Mutating a minibinder against a DUF1801 protein

The starting design is a 70-residue helical minibinder set against a DUF1801 domain-containing protein from the Terrabacteria group.

Target sequence: MSTNTDSGPRPEQFQELIARFDPRVGEFAVEARALILDVMPRAVELVWPNQGTASYGTGPRKMSEHFCYLSLFPRYLRLGFYYGTELPDPEHLLIDGGGKLMRSMKITNTDQLHRPAVRTLIELATTHRVPPLPRG

Starting design: QYNISDEDFDRALETIQALMIYTDSDTITKSWLRRAYKILKTKYGLSDEEALQVVQYAARYFKKFNLEAQ

Here is the predicted structure of the unmutated complex.
């Protein structure tokens, strides 16, 4: 098996992604990414430049191992959860994210990311329907 | 110049992106644009003309990020 040194986040790919968007949206994305990586520093990050997304999980397979994503749009960011319908959301932060199980939150200012409930959603997502991180 | 509302444009972008999120593909295809067109009409109630305009506009937006569509 070849060593895959890209199991962790790669800031160059993320920086290339956000440079294509309005700087305010890029700022939202940088802060949201920092929060995700603070919750799970070893999260696997997959950047999808043509989709306009960055996806976060415990392994390389998005559809079975990823728990949240950042979607960049011209005027806002969406912080999305692949299984958001199944996460506790007592503050009703999440709205329809497309598909049956995805829910997301529209980010139009960085203060929204400072709400403790947002960090809680990310924490809950890291162990919901995804395998644990491989041992180092 | 278009009379496309920001809301309809954002819906088109979100619809196309949501279709791609469920795949390991980063390449926009005609089939996904046609599926987005149908979703905009059936789920969001856009007219034929509105859905066509916003999908065409969204497709141009995504092209500047797609190296294969140069």

Binder helix 1 lies across the target's strands, from R75 and F73 toward Y82 and M102. The loop after it meets target W48, N50 and Q51, helix 2 makes a salt bridge to target D96, and helix 3 rests by target R20, F21, N50 and P74.

All structures here are computed, as is every verdict on whether binding rises, falls or holds; nothing is measured. Each round mutates the binder and compares the result with the working design, the best one so far.

Problem 1. Binder Y22, in helix 1, packs against target M63, G99 and M102. What does Y22E do?

Solution. The variant is predicted to bind better and becomes the working design. E22 keeps only the contact with target M102, so added packing cannot explain the gain. A negative charge may suit the target's nearby lysines, though no salt bridge appears.

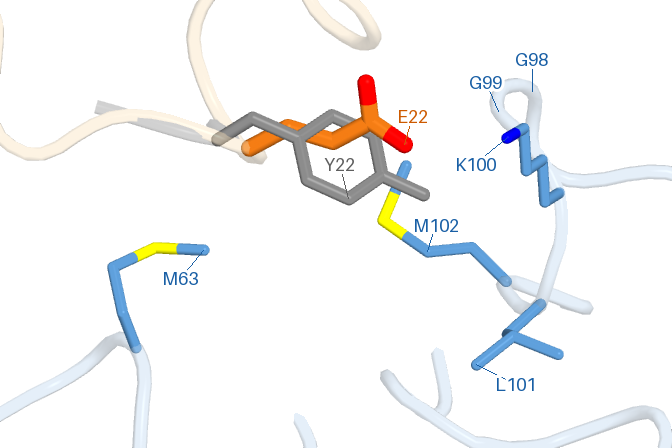
Y22E near target M63, G99 and M102, with the old side chain gray, the new one orange and target residues blue. Each close-up shows one of several predicted models, with close polar atoms joined by dashes; some don't hold up in repeat predictions, and the text doesn't count them.

Problem 2. Binder D6, early in helix 1, forms a salt bridge with target R75. How does D6W fare?

Solution. Predicted binding is about the same, and the working design keeps D6. Tryptophan still packs against target R75, and a broad ring beside the arginine may make up for the lost charge pair.

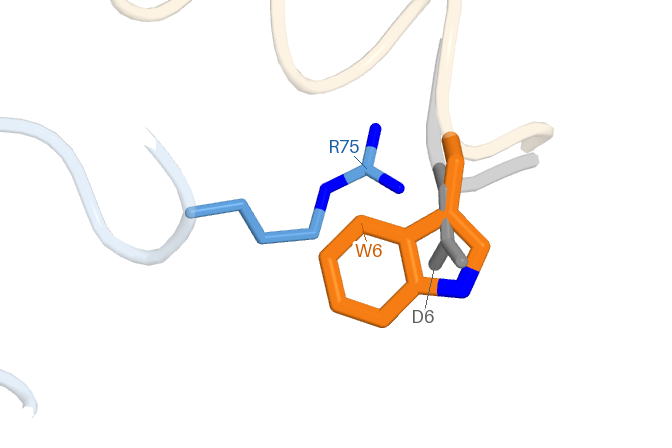
D6W beside target R75.

Problem 3. In helix 1, binder E14 pairs with target R78, hydrogen-bonds to Y76 and touches F73. Binder I21 nestles among target T53, Y69, Y82 and M102. What follows from E14Y+I21Y?

Solution. The pair is predicted to destabilize the complex greatly and is dropped. No reliable binding arrangement emerges. One tyrosine removes a salt bridge and the other may overfill a hydrophobic patch; either could be responsible.

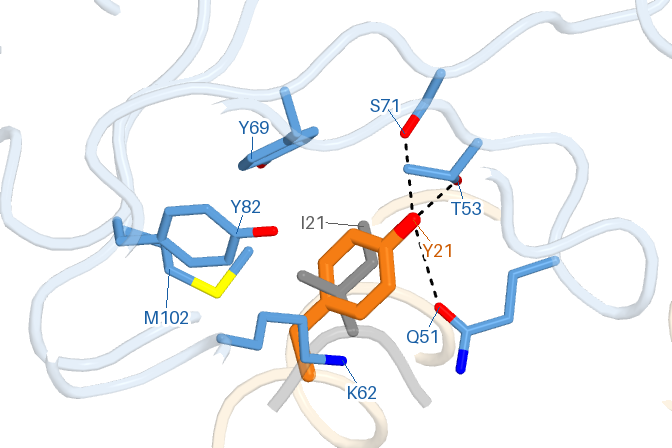
I21Y among target T53, Y69, Y82 and M102.

Problem 4. Binder M20, in helix 1, lies against target Q51. Binder D26, in the following loop, touches target W48 and hydrogen-bonds to N50 and Q51. What about M20T+D26T?

Solution. This is a much poorer predicted binder, so it is set aside. Its placement is too uncertain to read contacts from. Threonine is short, branched and a weak helix former, which might disturb either the helix end or the loop.

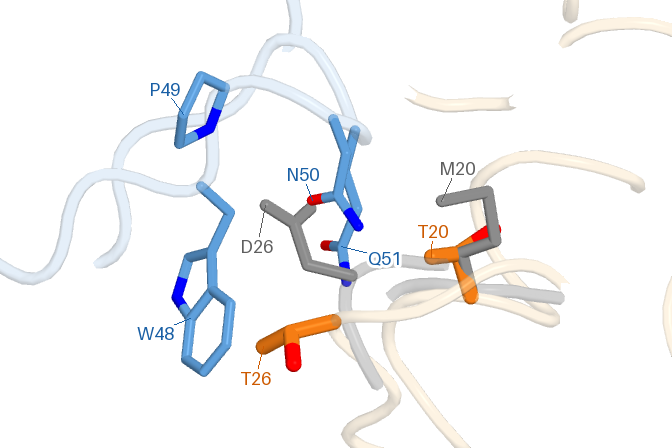
M20T+D26T near target W48, N50 and Q51.

Problem 5. In helix 3, binder Y61 rests on target P74, while binder A69 only grazes target N50. What is the effect of Y61I+A69L?

Solution. Binding is predicted to be far worse, and neither mutation is kept. The variant finds no dependable position on the target. Aromatic rings sit well against proline, so losing the tyrosine may matter, though the larger leucine could also interfere.

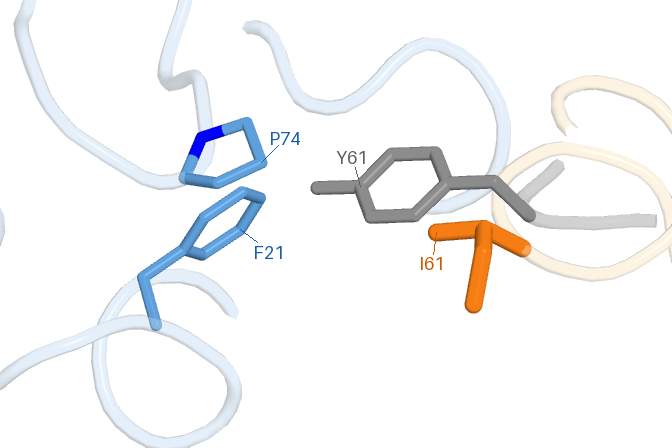
Y61I near target F21 and P74, with the variant overlaid on the earlier design's pose.

Problem 6. Binder D10, in helix 1, pairs with target R75 and touches Y76. Binder F62, in helix 3, brushes target N50 and Q51. How does D10S+F62V compare?

Solution. It is predicted to bind worse and is discarded. S10 still touches target Y76 but forms no salt bridge, and V62 makes no lasting target contact. The lost charge pair is a plausible cause, as is poorer support for helix 3 from the small valine.

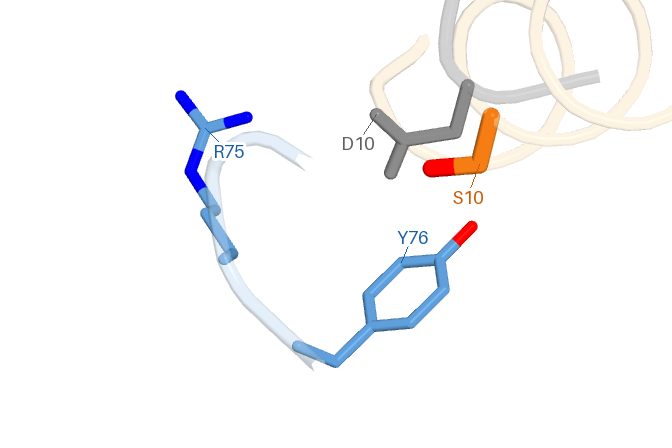
D10S beside target R75 and Y76.

Problem 7. In helix 1, binder Q17 hydrogen-bonds to target S71 and the Q51 backbone, and packs against T53 and F73. Binder A18 lightly meets target G97, G98 and M102. What does Q17Y+A18T bring?

Solution. The combination is predicted to be very harmful and is not adopted. Y17 touches target Q51 and F73 without the hydrogen bonds, while T18 adds little contact. Binder D26 also loses its packing on target W48. Extra bulk may keep the helix from seating closely.

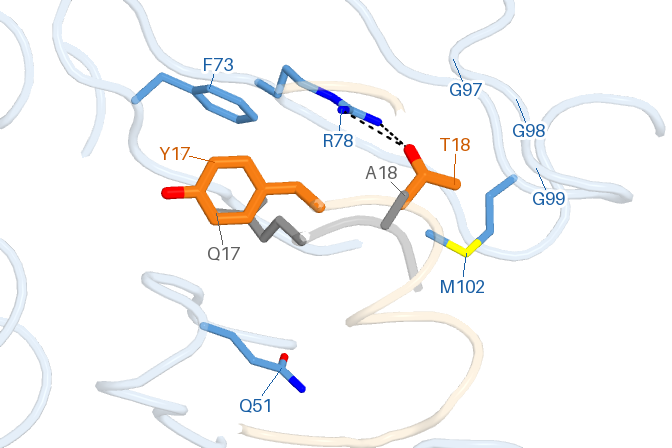
Q17Y+A18T near target Q51, F73, G98 and M102.

Problem 8. Binder D10 and E14 form salt bridges from helix 1 to target R75 and R78, respectively. What happens with D10G+E14D?

Solution. Predicted binding falls sharply, so the working design stands. No trustworthy complex is obtained. Glycine removes a charge and tends to loosen helices, while aspartate keeps its charge but may be too short to reach target R78.

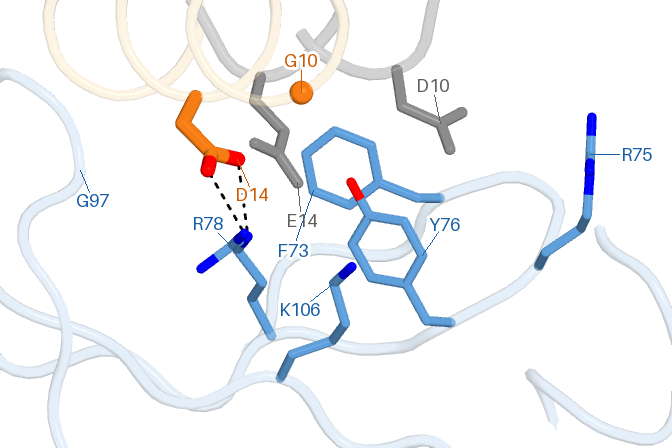
D10G+E14D near target R75, Y76 and R78.

Problem 9. Binder Q17 hydrogen-bonds to target S71 and the Q51 backbone. Binder F65, in helix 3, leans on target R20 and F21. How does Q17N+F65L turn out?

Solution. The pair is predicted to stabilize the complex, and both mutations enter the working design. N17 preserves the hydrogen bonds, and L65 packs against target F21, N50 and Q51. Binder E68 and A69 now reach target R20 and P49, although binder M20 and D26 lose some hydrogen bonds. Smaller side chains may let the helices settle more snugly, but neither mutation can be credited alone.

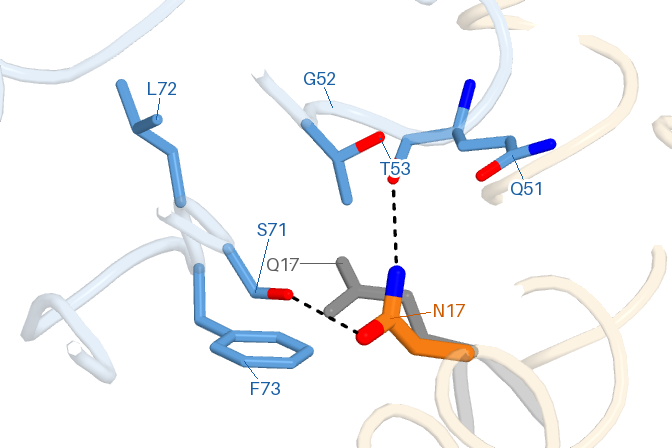
Q17N near target Q51, T53, S71 and F73.

Problem 10. Binder A69, at the end of helix 3, now packs against target P49. What does A69S change?

Solution. It is predicted to be harmless but no help, so alanine stays. Serine keeps the contact with target P49, probably because it is nearly the same size.

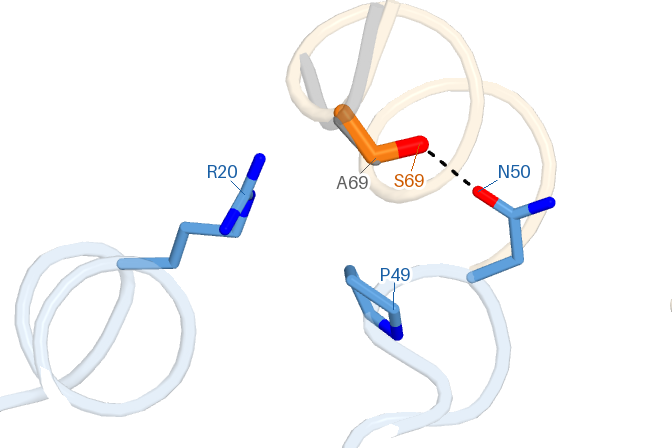
A69S near target R20, P49 and N50.

Problem 11. In the loop, binder D24 pairs with target K62 and touches M63, while binder D26 hydrogen-bonds to target N50. What comes of D24Y+D26S?

Solution. The variant is predicted to bind about equally well and is not carried forward. Y24 packs against target K62 and M63 without a salt bridge, and S26 hydrogen-bonds to target N50 and Q51. These contacts may substitute for those of the aspartates.

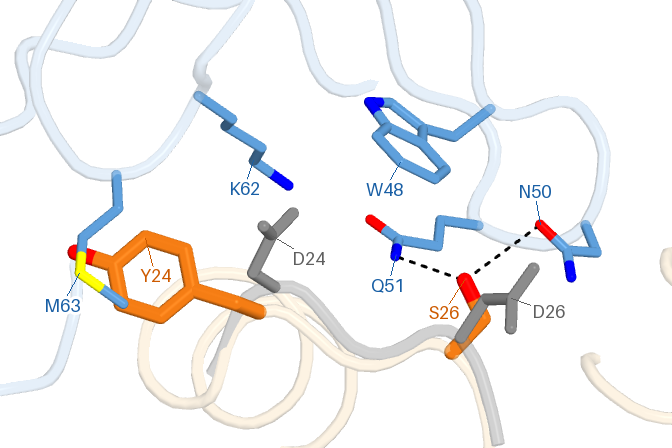
D24Y+D26S near target N50, Q51, K62 and M63.

Problem 12. Binder L13, in helix 1, covers target F73 and P74, and binder Y61 also touches that proline. What does L13Q+Y61R do?

Solution. A far poorer predicted binder results, and it is dropped. Where it would sit is unclear. Both mutations bring polar groups to a hydrophobic patch, which probably suits it badly.

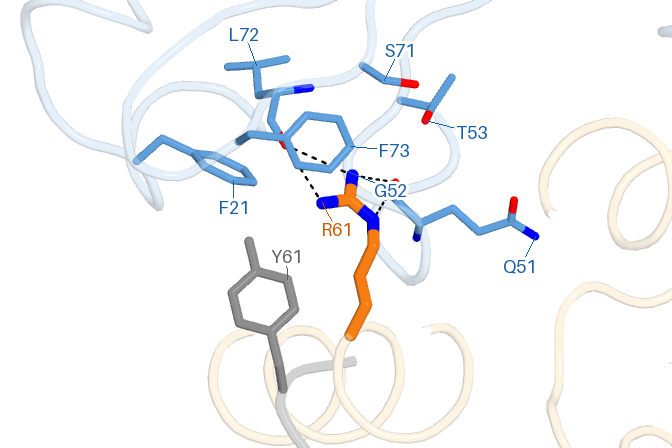
Y61R near target F21, L72 and F73.

Problem 13. In helix 3, binder Y61 packs against target P74, and the backbone of binder E68 hydrogen-bonds to target R20. What about Y61L+E68K?

Solution. The mutations are predicted to destabilize the complex severely and are left behind. Neither new residue holds a steady target contact, and binder L65 and A69 lose target N50 and P49. Leucine may be unable to stand in for the ring, or target R20 may repel the lysine.

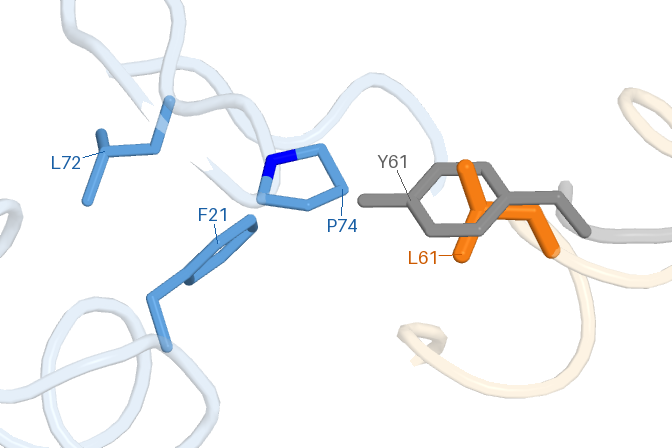
Y61L near target F21, L72 and P74.

Problem 14. Binder D6 now only skims target R75, and binder N66, in helix 3, packs against target N50. How does D6M+N66E fare?

Solution. Together they are predicted to be helpful, giving a new working design. M6 packs against target R75, and E66 retains the contact with N50. Both new residues favor helices more than the old ones, which may contribute, but their separate effects are unknown.

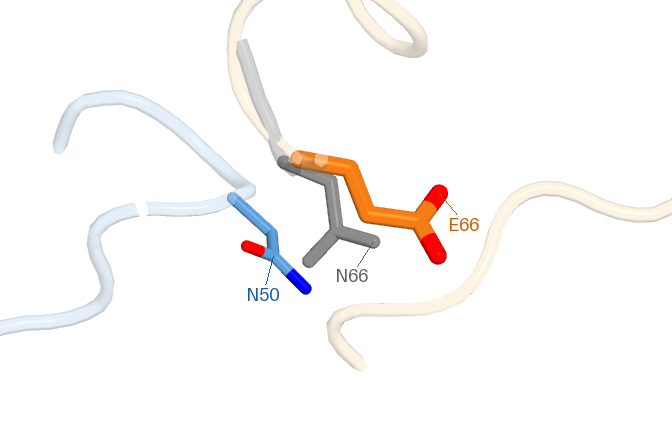
N66E beside target N50.

Problem 15. Binder N17 hydrogen-bonds to target S71 and the Q51 backbone and touches F73. What is the effect of N17S?

Solution. Predicted binding is essentially unchanged, and asparagine remains. S17 keeps only the contact with target F73. The hydrogen bonds thus seem dispensable, and compact size may matter more here.

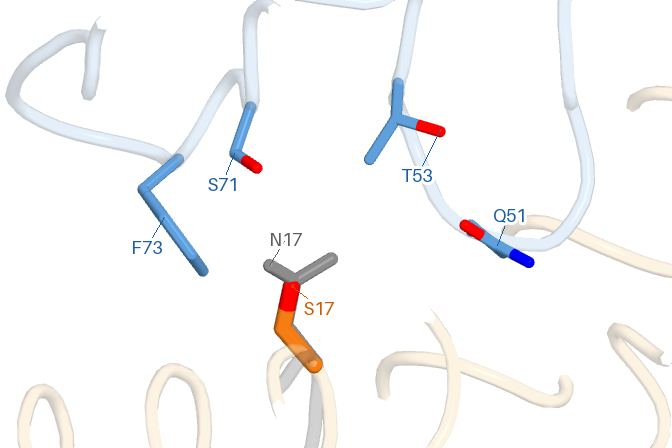
N17S near target Q51, S71 and F73.

Problem 16. Binder Y44, in helix 2, has no regular target contact, while binder A69 touches target P49. What follows from Y44F+A69S?

Solution. The pair is predicted to be harmful and is not kept, even though S69 holds target P49 and adds a hydrogen bond to N50. The contacts do not explain the loss. Since A69S alone was neutral in an earlier working design, suspicion falls on Y44F, whose missing hydroxyl may matter within the binder.

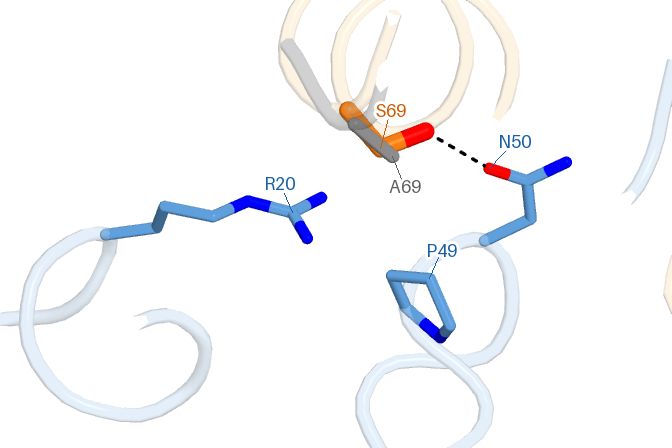
A69S near target P49 and N50.

Problem 17. Binder E14 pairs with target R78 and hydrogen-bonds to Y76, and binder A18 sits lightly by target G97, G98 and M102. How does E14V+A18N compare?

Solution. It is predicted to bind worse, leaving the working design as it is. V14 packs against target F73, R78 and G97, and N18 hydrogen-bonds to the target's G97 backbone. However, the salt bridge to R78 is gone, as is the one from binder D10 to target R75. The new contacts probably do not repay those losses.

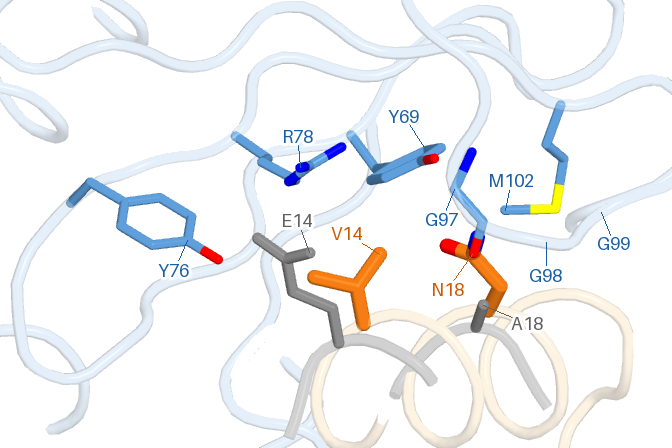
E14V+A18N near target Y76, R78, G97 and M102.

The best design overall comes from round 14 and carries D6M+Q17N+Y22E+F65L+N66E. It is predicted to bind far better than the starting design, with a confidently modelled interface.

Final design: QYNISMEDFDRALETINALMIETDSDTITKSWLRRAYKILKTKYGLSDEEALQVVQYAARYFKKLELEAQ

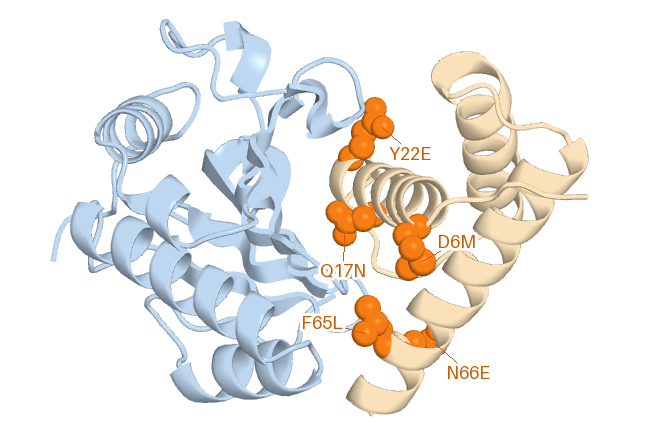
The whole final complex, with the target pale blue, the binder pale orange and the side chains that differ from the start as orange spheres.

The predictions favor a binder whose first helix carries most of the interface: acids at 10 and 14 for target R75 and R78, leucine at 13 over target F73 and P74, and isoleucine at 21 against target T53, Y69, Y82 and M102. From helix 3, they favor tyrosine at 61 on target P74. These positions were mutated only in pairs, so their individual importance is inferred.

A small polar side chain suits binder position 17, and glutamate is preferred to tyrosine at 22. Leucine at 65 and glutamate at 66 fit beside target N50, and methionine at 6 beside target R75, each as part of a favorable pair. Binder positions 6, 24, 26 and 69 accept some substitutions.

The predictions argue against combinations that remove or shorten the acids at binder positions 10 and 14, add bulk at 17, 18 or 21, put threonines at 20 and 26, make 13 polar, or replace the tyrosine at 44 or 61.